The starting design is an 86-residue minibinder with three helices. Its target is the MreC beta-barrel core domain-containing protein from Candidatus Adlerbacteria. All structures and outcomes here are computed predictions, not measurements, and real binding may differ.

Target sequence: MLAAVLMRPPAIPYDTLLIDAGVKDGIAEGDLVYAGGSLLIGKISAAGGRDARVMLFSAPEGSLELTLIPSASPASGIPVSVTGEGGGSFTAEVPAGSMAAAGDYLKLPGIDDSVVARVARVERHEDGTARLHAHLPINPFELRYVEVWK

Starting design: SRKKKLKKLAKKELKKADELLEKYGGKDGELGEDEFEELEKYSKFSYKVDKEIYSYFGYDFEKDFPKDIDVFLEVQKKLEKLLEED

This is the structural model for those sequences.
Amino acid sequence: MLAAVLMRPPAIPYDTLLIDAGVKDGIAEGDLVYAGGSLLIGKISAAGGRDARVMLFSAPEGSLELTLIPSASPASGIPVSVTGEGGGSFTAEVPAGSMAAAGDYLKLPGIDDSVVARVARVERHEDGTARLHAHLPINPFELRYVEVWK
Amino acid sequence: SRKKKLKKLAKKELKKADELLEKYGGKDGELGEDEFEELEKYSKFSYKVDKEIYSYFGYDFEKDFPKDIDVFLEVQKKLEKLLEED
């Protein structure tokens, strides 16, 4: 269902939204929240009668298990544990030999076309492992409507 | 005092929030890596300040903020009143 964003950063702590749909509209805690139809941005963290709180996956110290989709080998998705850094940013560590590159997408496993973030930079370590730096592929300040899926 | 320290932190948080909104509000499309780095720094600072604000008013930020919309609104009201006292 479509819901309007009542409060967004910076009027509310950056990685959260207040939306105009709640329990009376069928909203429940844990419901997934999308922007633009295919960008999975977070989940319902609290639901009131007519409003709800969305916690974005980018929230600091949050942890999320995603799949990195390498553009060089899209069928060979790599499971990654991703950490929210706040402000719409994420980091993840990937094993040596991973084909990760800037522009690659991080997706929620088991849900088709559910993009969470896009890799902006790959920082290689001496041992061949790498840190991915990723962020939302949208401007969070312009987020006016979201879709809550059951 | 704890009150004076909290007021300084909250004013800094609000001032930075206004700066970011003026800079990035109304900007179409994807923000760049430098912009997200600035937002990351602010988000981490904001979370630290909000932990102190919640604690000052007798709440637990990590427990109450994610789960209780009414506490958030009450804390925001209390903070606004505190900042108006000068």

Helix 1 rests on target P10 and F141, and the following loop makes backbone hydrogen bonds to target N139 and E142. Helix 2 runs along target E85 to G88, while the next loop and helix 3 cover target M7, P13, L18 and R53. Residues belong to the binder unless marked as the target's. Each design is made from, and compared with, the best so far, called the reference.

## Design 1: E40D, F65P, K67S

E40 lies against the like-charged target E85. In the second loop, F65 contacts target P13, T16 and R53, and K67 forms a salt bridge with target E29. Predicted binding under these mutations is impaired, and no reliable pose emerges. Proline removes both an aromatic ring and a backbone NH, a plausible cost, but its effect is not isolated.

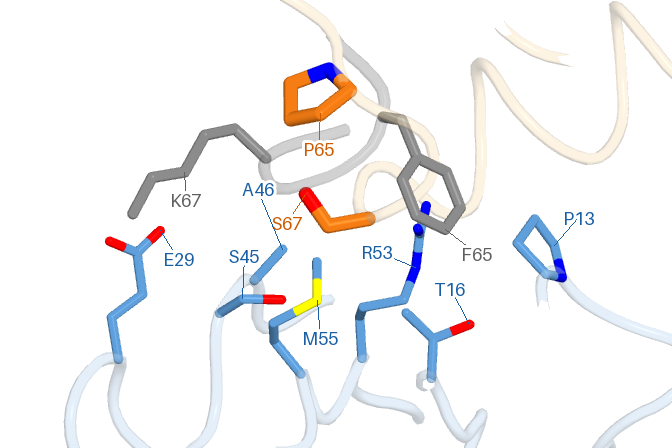
K67S and F65P near target P13, T16, E29 and R53, with old side chains gray, new ones orange and target residues blue. Throughout, dashed lines are the polar contacts of just the one model drawn; some don't hold up in repeat predictions, and the text doesn't count them.

## Design 2: E30Y

In the first loop, E30 pairs with target R118 and touches target H135 and P137. The computed outcome of E30Y is a loss, with the binder's placement uncertain. Tyrosine probably cannot make up for the missing salt bridge.

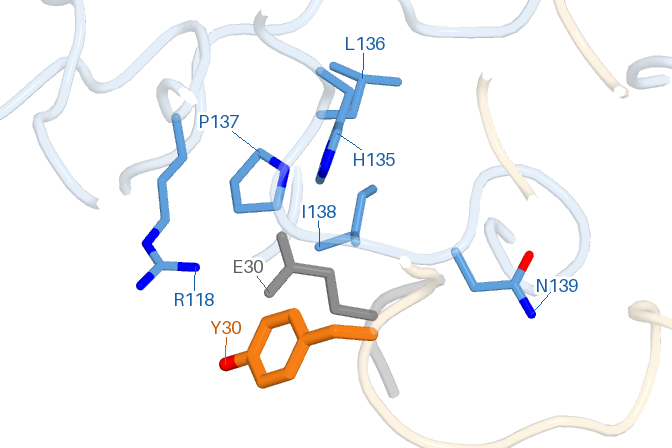
E30Y beside target R118, H135 and P137.

## Design 3: L21F

L21 in helix 1 rests against target P10. Modelled binding after L21F is worse than that of the reference. There is no dependable pose to inspect, but the rigid ring may fit poorly in a space suited to leucine.

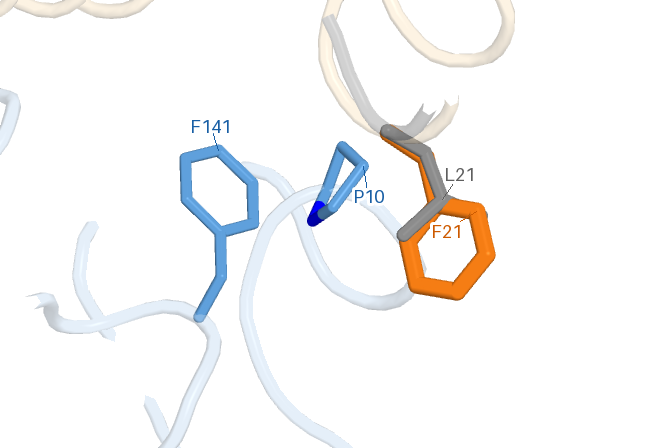
L21F beside target P10 and F141.

## Design 4: S43H

S43 in helix 2 touches target G86 and hydrogen-bonds to target D15 and the backbone of target G87. Swapped into the reference, S43H is predicted to impair binding and leaves the pose unresolved. Serine can approach a glycine-rich backbone closely, whereas histidine is probably too bulky.

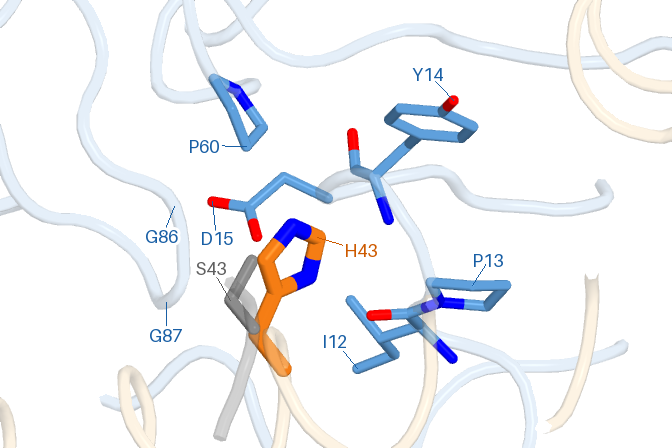
S43H near target D15, G86 and G87.

## Design 5: L73F

L73 in helix 3 has no consistent contact with the target. Once L73F is introduced, the predicted interaction strengthens. The larger side chain reaches target L18, probably burying more nonpolar surface. This design becomes the reference.

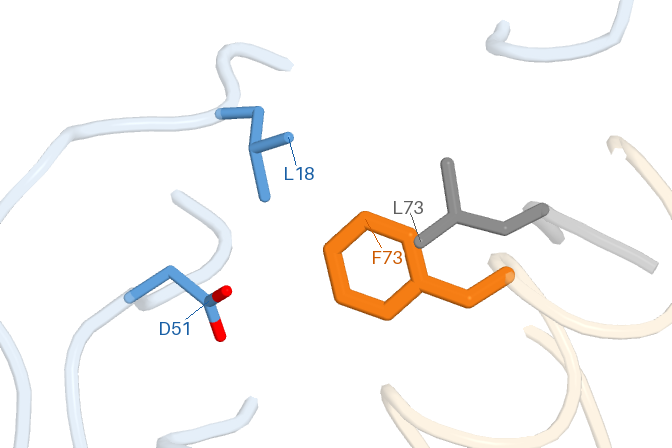
L73F near target L18 and D51.

## Design 6: F36Y, Y42F, K44E

Along helix 2, F36 nestles among target G88, H135, L136 and P140, Y42 touches target Y14, and K44 pairs with target E85. Against the reference, modelled binding is far weaker, and the binder cannot be placed reliably. A buried hydroxyl at 36, a missing one at 42 and charge repulsion at 44 could each contribute.

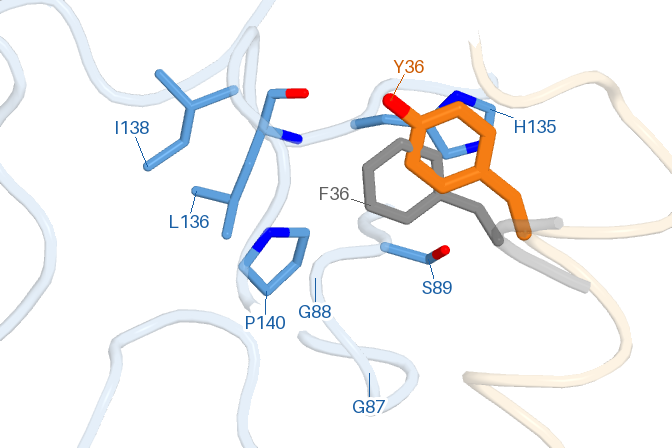
F36Y among target G88, H135, L136 and P140.

## Design 7: E13Q, G29M, P66Y

E13 in helix 1 only grazes target P10. In the loops, G29 brushes target N139, and P66 target S45 and A46. Predicted binding under the three mutations is improved, and all are carried forward.

Y66 lies against target T16 and M55 and makes a backbone hydrogen bond to target S45. M29 makes one to target N139, while Q13 has no lasting contact. The backbone bond of K27 moves from target N139 to target E142, and S43 loses its bond to target D15. Better seating of both loops may explain the gain, though no single mutation can be credited.

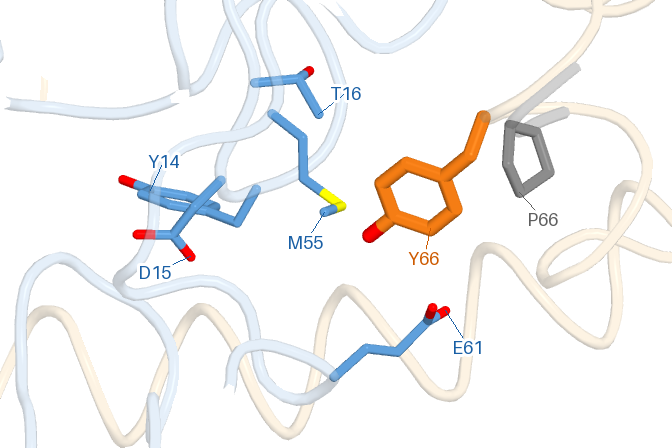
P66Y near target T16 and M55.

## Design 8: L39N

L39 in helix 2 contacts target G87 and F141. The expected outcome of L39N is a loss of binding. Asparagine keeps those neighbors and adds a hydrogen bond to target Y14, but L21 and E33 lose packing. The new bond probably does not repay the cost of stripping water from an amide.

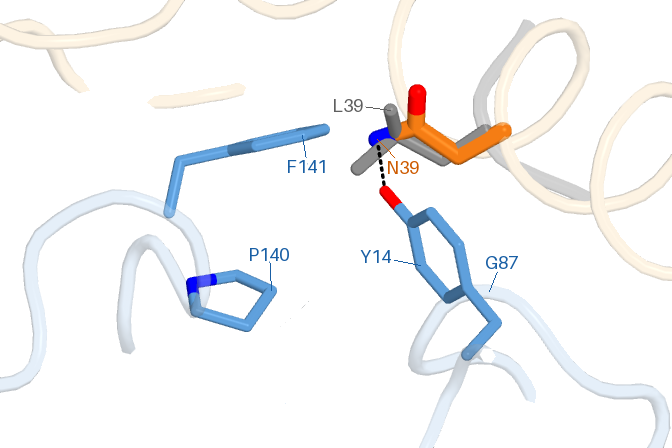
L39N among target Y14, G87 and F141.

## Design 9: E62Q, D68N, F72D

In the second loop, E62 skims target E61, and D68 target A46 and R53. F72 in helix 3 sits against target M7, I12 and P13. Computed binding after these mutations is far worse than that of the reference. The pose shifts, and although Q62 hydrogen-bonds to target R53, neither N68 nor D72 holds a contact. Replacing a ring with a charge at a hydrophobic patch is the likeliest cause, though it is not tested alone.

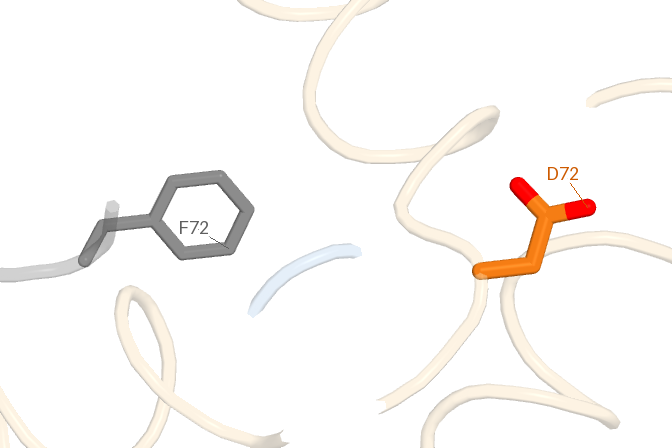
F72D, with no target residue close enough to be drawn.

## Design 10: F36R, F61Y, E62I

F36 occupies the site around target L136 and P140, loop residue F61 touches target P13, and E62 just reaches target E61. Placed in the reference, these mutations severely impair predicted binding, and no trustworthy pose remains. Arginine may be hard to bury in that largely nonpolar site, but the other mutations could share the blame.

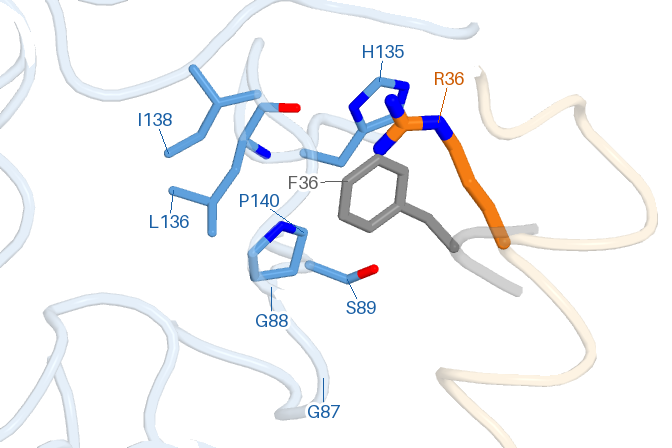
F36R among target G88, H135, L136 and P140.

## Design 11: Y54I

Y54 in helix 2 makes only glancing contact with target P13. Once Y54I is introduced, the modelled interaction weakens sharply. I54 has no stable contact, and E33 loses its salt bridge to target R121. The direct contacts do not explain so large an effect; tyrosine may support the binder's own fold.

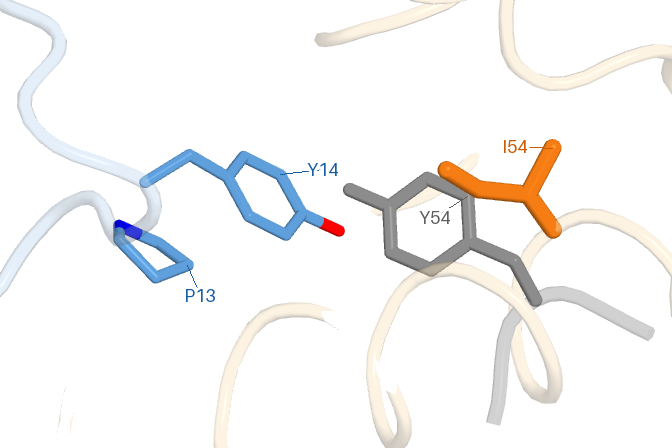
Y54I near target P13 and Y14.

## Design 12: E33D, S43Y, D50W

In helix 2, E33 pairs with target R121, S43 bonds to the backbone of target G87, and D50 grazes target P13. Relative to the reference, predicted binding is far weaker. D33 keeps the salt bridge and W50 lies on target P13. Y43 reaches target P60 but loses the backbone bond. As with S43H, bulk at 43 is a plausible problem, although here it is not isolated.

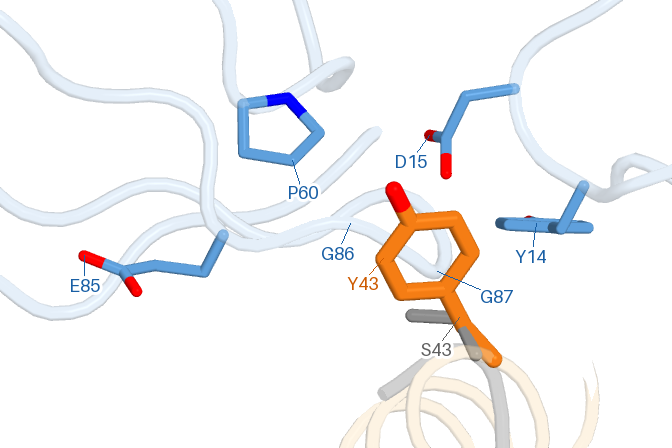
S43Y near target Y14, P60, G86 and G87.

## Design 13: Y42F

Y42 leans on target Y14. Expected binding under Y42F alone is impaired. Phenylalanine retains that contact, and F65 and I69 even gain packing, so the contacts do not show why the hydroxyl is favored.

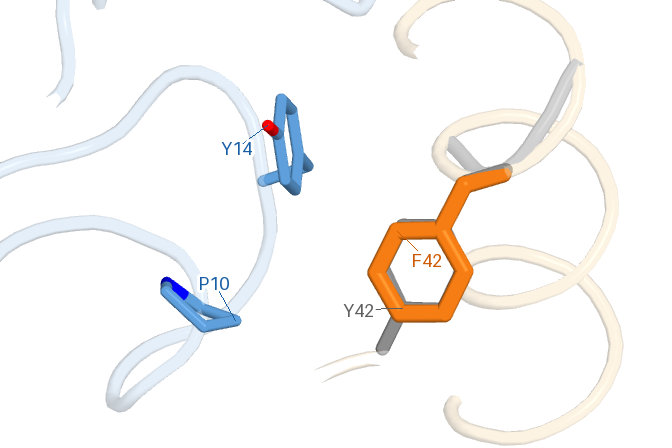
Y42F beside target P10 and Y14.

## Design 14: L20A

L20 in helix 1 lies against target F141. The predicted outcome of L20A is a loss. Alanine still touches that ring, but L21 no longer does, and M29 loses its backbone bond to target N139. The smaller side chain probably loosens the local hydrophobic cluster.

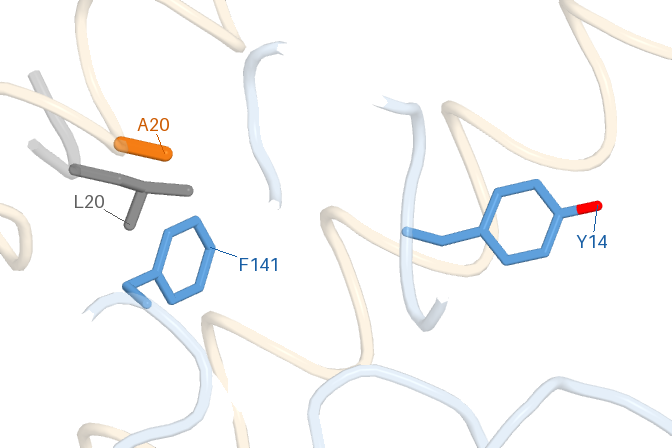
L20A near target Y14 and F141.

## Design 15: A17F, L20M, F65T

In helix 1, A17 touches target P10 and L20 target F141, while F65 spans target P13, T16 and R53. Modelled binding after these mutations is far worse than that of the reference. F17 also reaches target A11, M20 moves to target P10, and T65 keeps only the backbone bond to target R53. The first loop loses its bonds to target E142. Both disturbed helix packing and the missing ring at 65 may contribute.

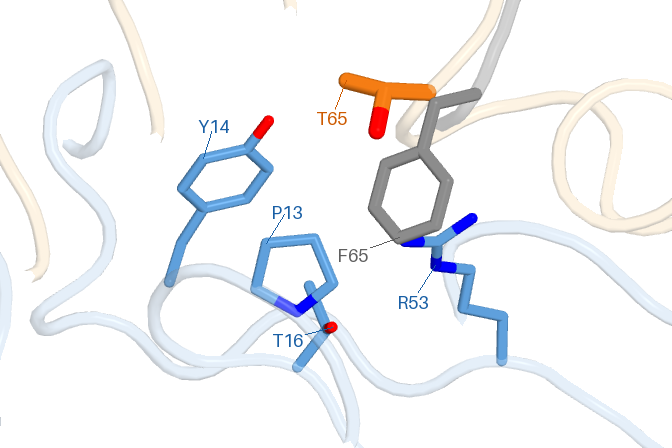
F65T near target P13, T16 and R53.

## Design 16: E19K, E40K, K67E

E19 in helix 1 has no regular target contact, E40 touches target E85 and S89, and K67 now brushes target S45 and A46. Swapped into the reference, these mutations boost predicted binding, and all three are kept. K40 lies against target E85, while K19 and E67 make little or no contact. Relief of charge repulsion at 40 is a reasonable explanation, but no design isolates it.

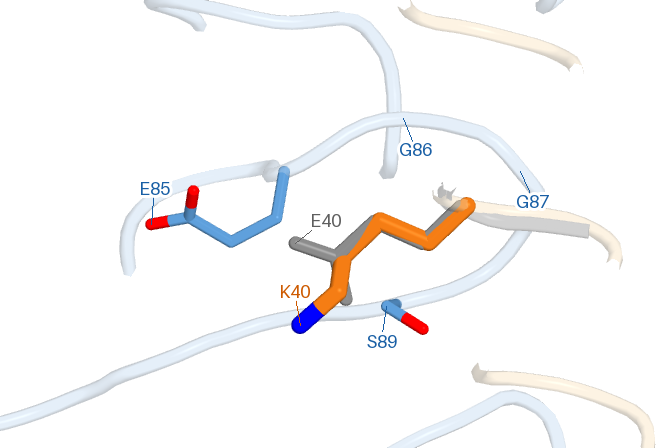
E40K beside target E85 and S89.

## Design 17: L39I, D50Q, Y66K

L39 contacts target G87 and F141, D50 target P13, and Y66 target T16, S45 and M55. Once these mutations are introduced, the computed interaction weakens greatly. I39 and Q50 keep their partners, but K66 instead touches target Y14 and pairs with target E61. L21 and L31 lose contact with target F141. The new salt bridge apparently cannot offset the packing lost in both regions.

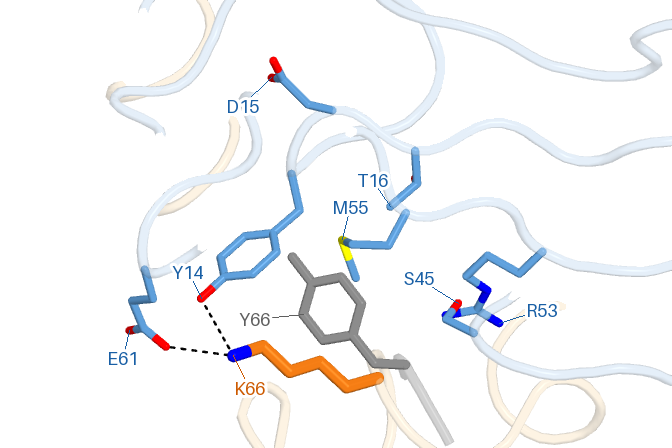
Y66K among target Y14, T16, M55 and E61.

## Design 18: D70N

D70 in helix 3 has no persistent contact with the target. Against the reference, predicted binding with D70N is stronger, and the mutation is kept. N70 also holds no contact, but Y47 in helix 2 now rests on target Y14 and hydrogen-bonds to its backbone and to target D15. The effect seems indirect, and the contacts do not reveal its route.

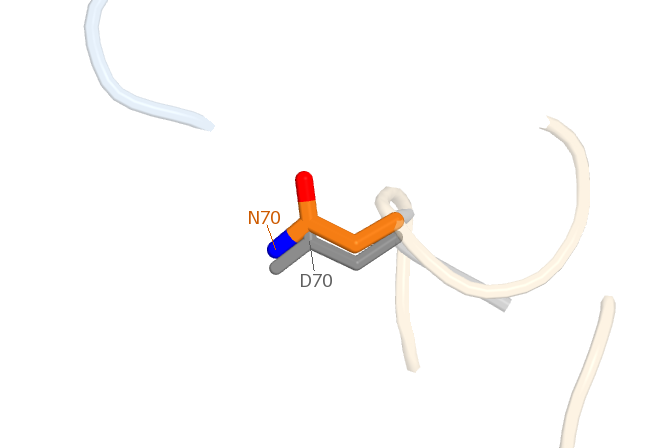
D70N, with no target residue close enough to be drawn.

## What the target wants

Design 18 is the best overall, carrying E13Q, E19K, G29M, E40K, P66Y, K67E, D70N and L73F. Its interface is confidently modelled, and its predicted binding is far better than that of the starting design.

Final design: SRKKKLKKLAKKQLKKADKLLEKYGGKDMELGEDEFEELKKYSKFSYKVDKEIYSYFGYDFEKDFYEDINVFFEVQKKLEKLLEED

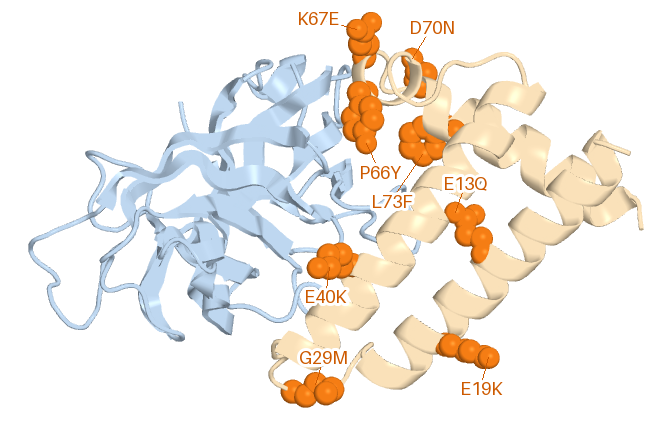
The final complex, with the target pale blue, the binder pale orange and side chains that differ from the start as orange spheres.

The predictions favor nonpolar packing across two regions. Around target P10 and F141, they favor leucines at 20, 21 and 39, with phenylalanine at 36 nearby against target L136 and P140. Across target M7, P13, T16, L18 and M55, they favor aromatic rings at 65, 66, 72 and 73. The evidence for 36, 65, 66 and 72 comes only from combined mutations.

Among polar positions, the predictions favor a small hydrogen-bonding serine at 43 and glutamate at 30. The best design also has an acid at 33 facing target R121, lysine at 40 beside target E85, and hydrogen bonds from Y47 and the first loop's backbone. Tyrosines at 42 and 54 and asparagine at 70 are favored for reasons the contacts leave open.

The predictions argue against added bulk at 21 or 43, a smaller side chain at 20, and polar or charged groups in the hydrophobic sites, even when the change offers a new hydrogen bond or salt bridge.